# A nanobody against a DUF2478 domain protein

The starting design was a nanobody modelled against a DUF2478 domain-containing protein from Thermoplasmata. Every structure here was computed, and every binding outcome was judged from those models rather than measured. Residues are numbered sequentially along each chain, not by an antibody scheme.

Target: MDGCDCRHMKVIITGGKNTGKSTFLYELCQNCQCSGVICLPVFENGVKIGSDAINLRNGKKKIFARVKNKANFEGIETNEYIISREGMKHAIEAIEEGIGENLLVIDEIGHIEMKNDGYYEVIKKAMQQENMIVVVRKSILNDFLKKFPEKYFILEMNGIA

Starting nanobody: QVQLVESGGGLVQSGDSLRLSCTASGRTDYILAIGWYRQAPGKRRELVADITADGVLNYADSVKGRFTISRDNTKDTVYLQMNSLKPEDTAVYYCNAFSLDYLRHYWGKGTQVTVSS

Structure prediction before any mutation:
Amino acid sequence: MDGCDCRHMKVIITGGKNTGKSTFLYELCQNCQCSGVICLPVFENGVKIGSDAINLRNGKKKIFARVKNKANFEGIETNEYIISREGMKHAIEAIEEGIGENLLVIDEIGHIEMKNDGYYEVIKKAMQQENMIVVVRKSILNDFLKKFPEKYFILEMNGIA
Amino acid sequence: QVQLVESGGGLVQSGDSLRLSCTASGRTDYILAIGWYRQAPGKRRELVADITADGVLNYADSVKGRFTISRDNTKDTVYLQMNSLKPEDTAVYYCNAFSLDYLRHYWGKGTQVTVSS
């Protein structure tokens, strides 16, 4: 709202791991009124150990994922991480509560969503939104476009600043 | 901030060709689309052609088959090749970049293209 005109804009941000996508979006949302969720990386001794989900409307943060030896919660096991069930619920609620707001941000869409899980159902609801930014893992971009055939601006981020 | 500098306008005769260029500088890594709009006297500014960050080309119906947009290897300079020019193409041509950084359009100062009969 304050200084942003994002009418009729659907943007995909894509790129490889650790390319600074979520950090850029968090900074953008300090200058714009955003809703939805961002998952910021968490580091220990310079090594990524997981991510935290931030509800952009209220700033509330919950653990989203941790490496297996740092996960003290119930969750969905992936190759590297355990995704917190509470964290996933927090992220889905942040997205759903944000539908209808000025700019909806959804970070990050990956393989879970391409198997119709995770964020999948709330993304379907969110596609009514005119203004949105979605972060989509590069490896699943083509699958995402098949599932959600909209007109997008697509920006690939190639490096960490 | 993105700065846009156009060149290549001028006075030509119907049927002639002209090539416009636009160079972007500043925070160009977040440009979602860059291209050309035009405004004829008494008319609204209208999209002529643009190219998206991922390479999709868009053209106004009135210029399809006559104009070609292209971009150099650095993606910071775009060109509009205007062939088979008509008096109806007379306008000020503006370079435009839509950037994710601040979610805004940036505009060049414009370059006059005048096509005489």

All three binding loops lay against a mostly hydrophobic surface of strands and helices. In CDR1, Y30 rested on target F24 and M157, L32 on V11, F153 and L155, and A33 on F153. D54 of CDR2 lay against target I154. In CDR3, F98 met target M9 and F153, L100 met I13 and F24, and L103 met C4, C6, M9 and L28. Each variant was compared with its parent, the best design up to that point.

## The target strand around F153

The A53V edit in CDR2 was predicted to destabilize the complex severely. Alanine had only grazed target I154 and L155, and with valine no reliable pose emerged. A side chain that branches so near the backbone may have been too wide for this spot.

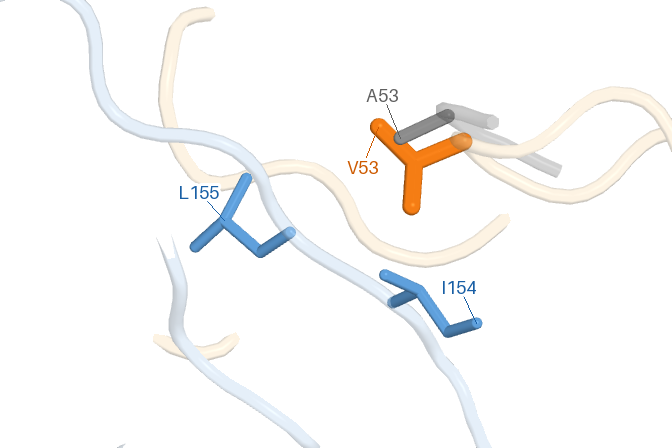
A53V beside target I154 and L155, with the old side chain in gray, the new one in orange and target residues in blue. Only one of the repeated predictions is pictured each time, with dashes for its possible hydrogen bonds; only those that persist from model to model count as bonds in the text.

With L32F, predicted binding was also far weaker. Leucine had nestled among target V11, F153 and L155, whereas the phenylalanine variant could not be placed with confidence. The ring kept the hydrophobic character, which suggests that shape mattered too.

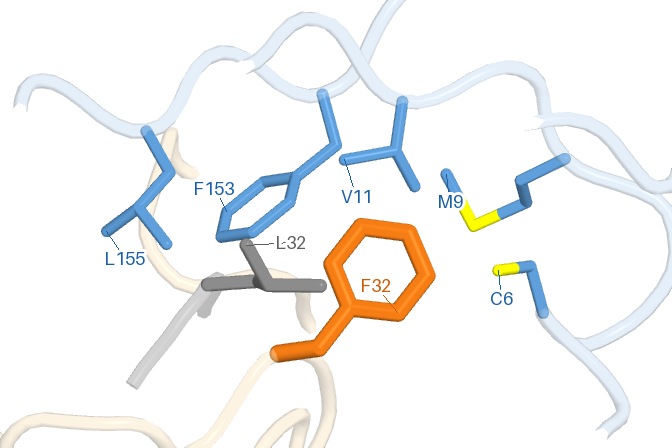
L32F with target C6, M9, V11, F153 and L155.

A variant combining A53S and V56R was predicted to bind more weakly. Binder S53 hydrogen-bonded to the backbone of target I154, and R56 to that of Y152, where valine had made no lasting contact. Binder H105 also settled against target D5. New hydrogen bonds need not pay off, since polar groups must give up water to form them.

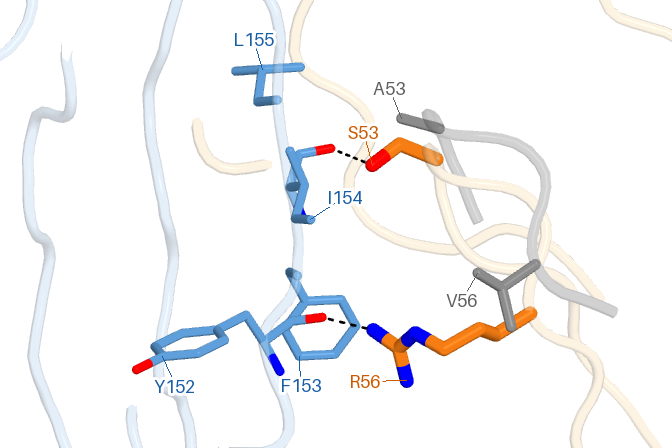
A53S and V56R with target Y152, F153, I154 and L155.

Together, T52Q and H105D were predicted to stabilize the complex, and this variant became the parent. Neither original residue had touched the target consistently. The longer Q52 hydrogen-bonded to the target's Y152 backbone and lay against F153. D105 formed a salt bridge with target R7, despite sitting near the like-charged D5, and R7 also gained a hydrogen bond from binder N96 and packing from F98. Either new anchor, or both, could explain the gain.

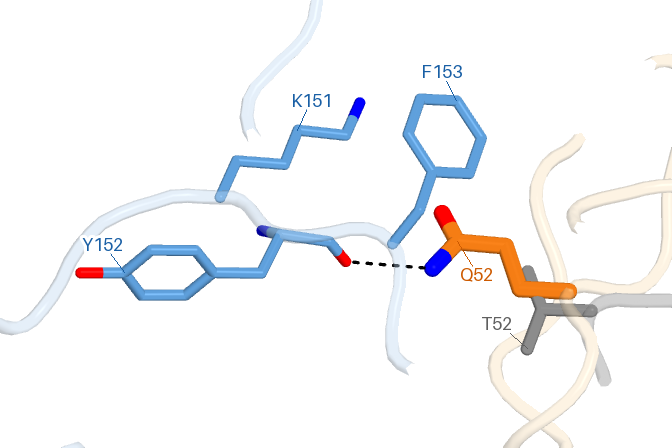
T52Q beside target K151, Y152 and F153.

Pairing A53S with D101L weakened predicted binding. Serine again bonded to the target's I154 backbone. L101 brushed target F24, where aspartate had made no regular contact, and binder L103 picked up target C4. These additions did not explain the loss.

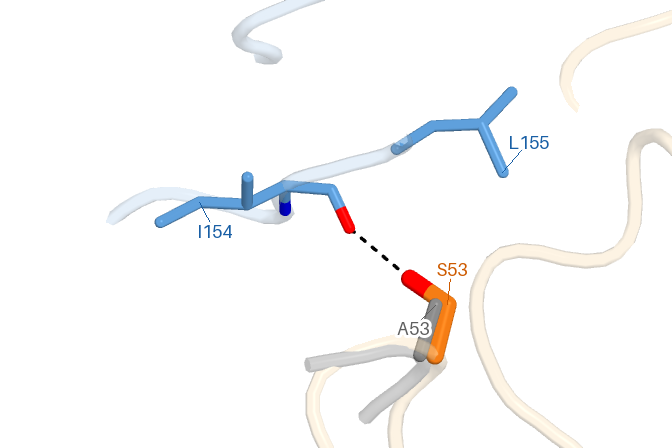
A53S beside target I154 and L155.

## Around target F24 and R7

The Y30M and L100Q variant was predicted to bind much more weakly, and it had no dependable pose. Both original residues had leaned on target F24, with L100 also reaching I13. Losing an aromatic ring and putting a polar amide on a hydrophobic patch were both plausible causes.

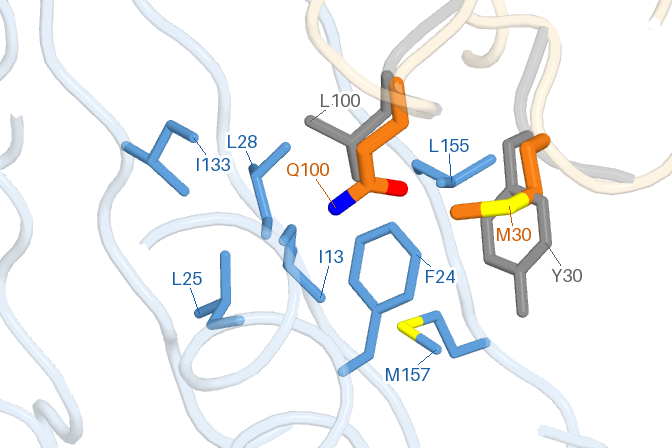
L100Q and Y30M laid onto the parent's pose, with target residues including I13, F24, L28 and M157.

L100G with D105F was predicted to destabilize the complex. Glycine gave up target I13 and F24 and only skimmed L28. F105 traded the R7 salt bridge for packing on target C6, H8, M9, V11 and F153. The nanobody shifted: its Y30 left F24, its L32 moved from V11 and F153 to F24, and its framework residues Y37 and R45 reached target M9 and K151. The new contacts apparently did not repay those lost.

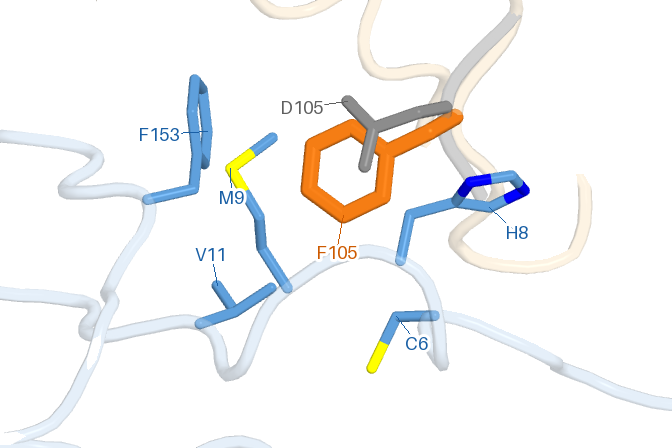
D105F with target C6, H8, M9, V11 and F153, the parent laid onto the new pose.

For Y30R, the models predicted much weaker binding. Arginine lay against target L155 instead of F24, and the pose moved. Binder L32 slid from V11 and L155 toward C6 and M9, Q52 came off F153, and binder D50 formed a salt bridge with target R7. A flexible, charged side chain was probably a poor substitute for a ring against F24.

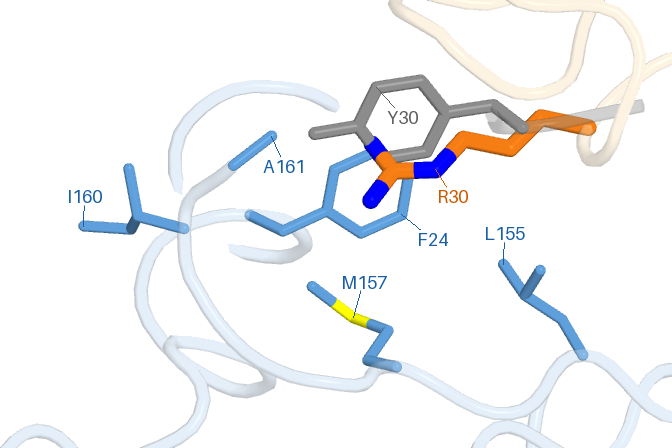
Y30R with target F24, L155, M157, I160 and A161.

Combining L100F and D105E was predicted to destabilize the complex greatly. The parent's leucine had fitted against target I13 and F24 and its aspartate had paired with R7, but this variant yielded no trustworthy pose. Each edit kept the general chemistry while adding bulk or length, so geometry may have been the problem.

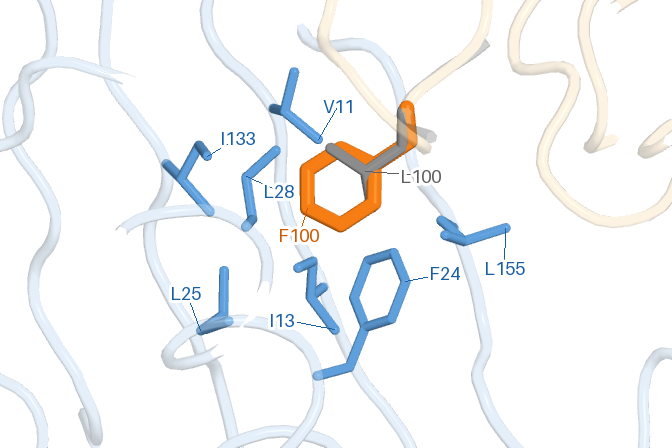
L100F among target residues including V11, I13, F24 and L28.

L100Y, again with D105E, was likewise predicted to bind far more weakly. No convincing pose remained to show contacts with target I13, F24 or R7. A ring might have crowded the leucine's site, but both aromatic variants also carried the glutamate, so the causes could not be separated.

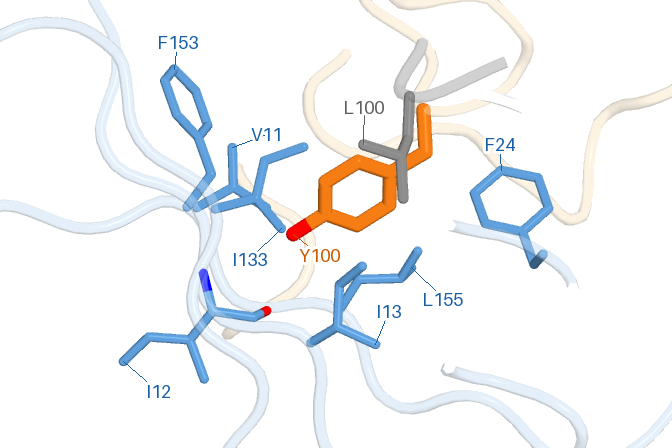
L100Y laid onto the parent's pose, with target residues including V11, I13, F24 and F153.

Y102W left predicted binding about the same, and the parent was kept. Tyrosine had rested on target N31, and tryptophan held that contact while adding G3. This position seemed to have room for a larger ring but little to gain from one.

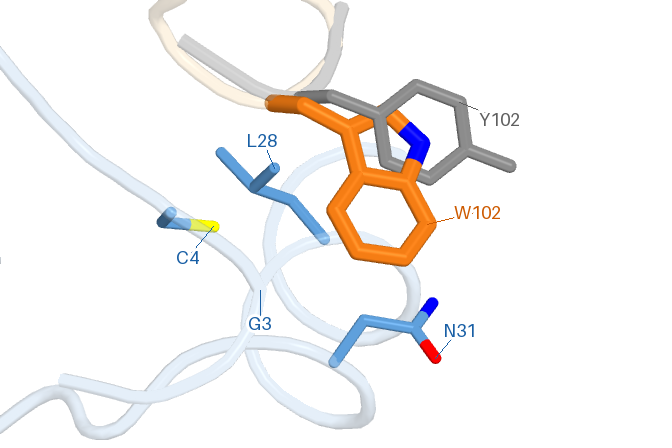
Y102W with target G3, C4, L28 and N31.

F98L made no clear difference to predicted stability and was not carried forward. Leucine retained phenylalanine's contacts with target R7 and M9 and added F153, while binder N96 lost its hydrogen bond to R7. Hydrophobic bulk appeared to suffice here, with or without a ring.

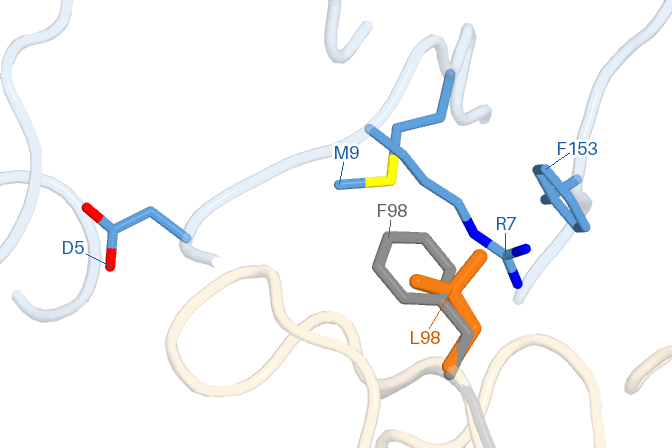
F98L with target D5, R7, M9 and F153.

## CDR2 and the neighboring loops

On its own, V56R was predicted to bind more tightly, and it joined T52Q and H105D in the new parent. Valine had made no sustained contact, whereas the long arginine could donate a hydrogen bond to the backbone of target Y152. The same bond had appeared in the weaker A53S and V56R variant. That cast suspicion on the serine, although the parents differed.

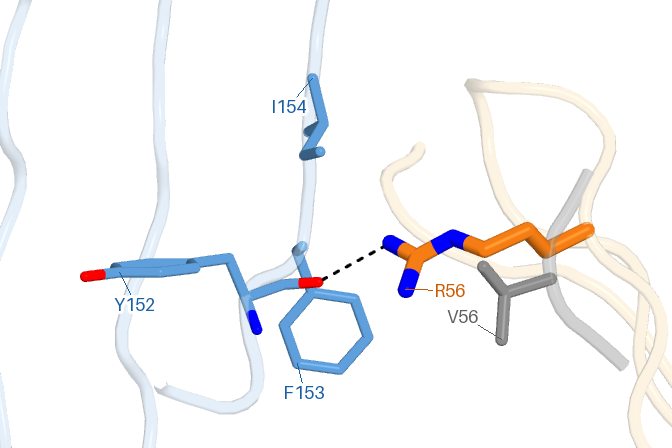
V56R beside target Y152, F153 and I154.

On this parent, A53S with D101L was again predicted to destabilize the complex. As before, S53 bonded to the target's I154 backbone and L101 made only glancing contact with F24. Serine was never tested alone, but it and valine may both have been too large for a close approach to the strand.

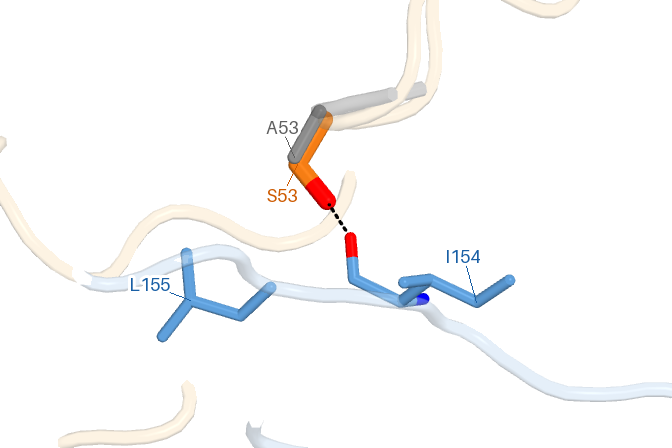
A53S next to target I154 and L155.

L32Y brought a steep drop in predicted binding. Leucine's packing on target V11, F153 and L155 gave way to an uncertain pose. As with phenylalanine, the ring probably fitted badly, and tyrosine also brought a hydroxyl to a nonpolar site.

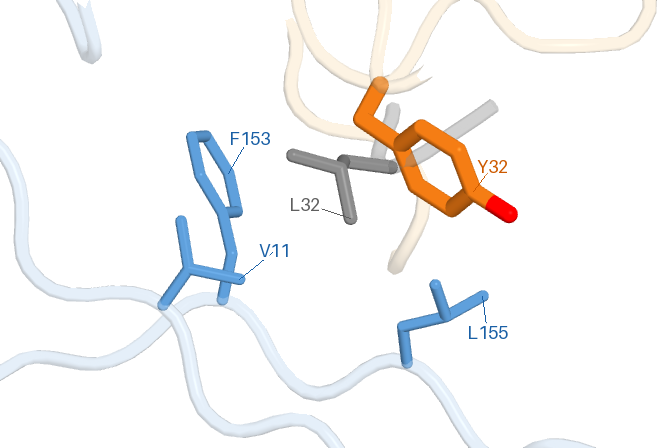
L32Y with target V11, F153 and L155.

The variant carrying L57I and S99I was predicted to bind more weakly. Neither position made lasting contact with the target before or after, so the contacts offered no explanation. An effect on loop shape was possible.

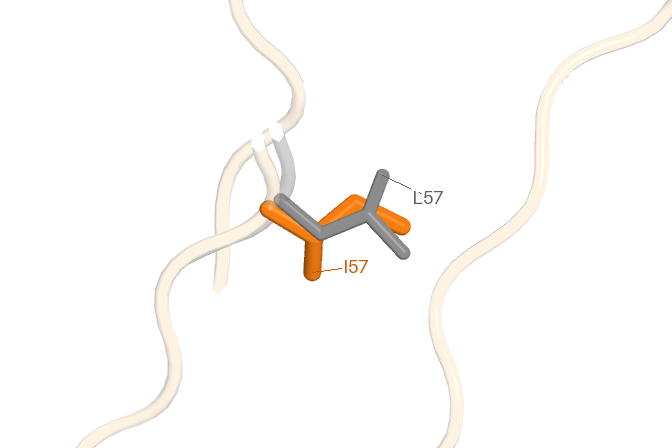
L57I, with no target residue close enough to be drawn.

L32S was predicted to destabilize the complex sharply, leaving no credible pose. A small polar side chain could hardly replace leucine against target V11, F153 and L155. Taken with the two aromatic edits, this suggested that the site needed a hydrophobic residue of about leucine's size.

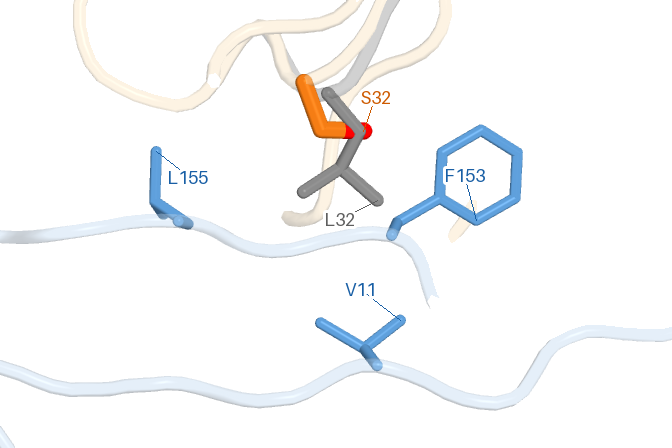
L32S laid onto the parent's pose, with target V11, F153 and L155.

With Y30S, the nanobody was predicted to bind more weakly, though the loss was smaller than with arginine. Serine barely reached target F24, while binder L100 gained contact with L28. The ring's packing was probably missed, but the small replacement may have disturbed its surroundings less.

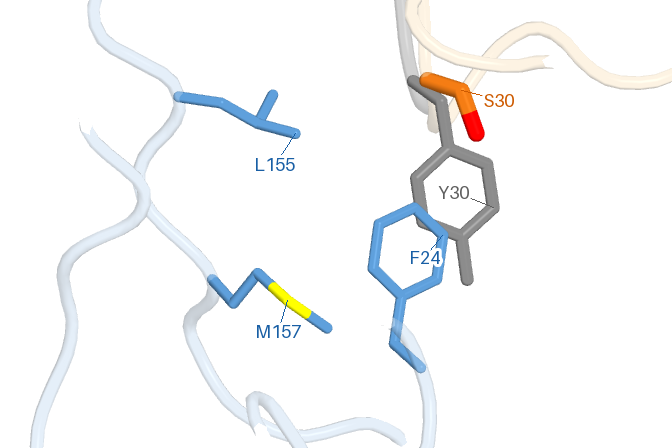
Y30S with target F24, L155 and M157.

## What the target wants from a binder

The best design carried T52Q, V56R and H105D. It was predicted to bind far more tightly than the start, with moderate confidence in the modelled interface.

Final nanobody: QVQLVESGGGLVQSGDSLRLSCTASGRTDYILAIGWYRQAPGKRRELVADIQADGRLNYADSVKGRFTISRDNTKDTVYLQMNSLKPEDTAVYYCNAFSLDYLRDYWGKGTQVTVSS

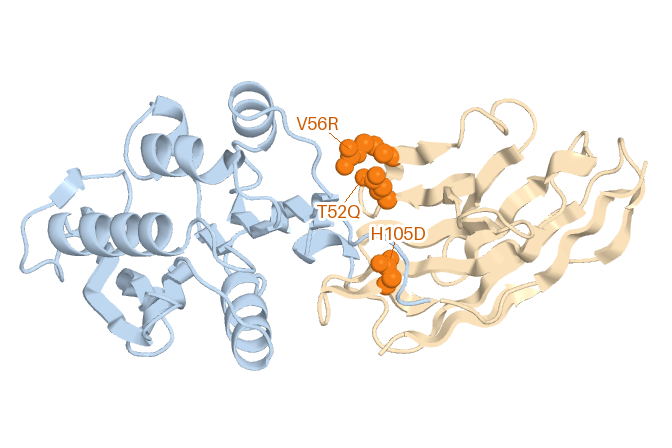
The whole final complex, with the target in pale blue, the binder in pale orange and the side chains that differ from the start as orange spheres.

The predictions favored a closely fitted hydrophobic center: binder L32 against target V11, F153 and L155, and the Y30 ring against F24. They also favored keeping L100 on target I13 and F24, though it was only ever changed alongside another edit. Binder position 98 accepted phenylalanine or leucine, and position 102 tyrosine or tryptophan.

The predicted gains came from polar side chains at previously idle positions. Binder R56 reached the backbone of target Y152, while Q52 on F153 and D105 opposite R7 helped as a pair. The models argued against rings or serine at binder position 32, against losing the ring at 30, and against enlarging A53. Extra contacts did not help in the variants that shifted the pose and pulled L32 from its site.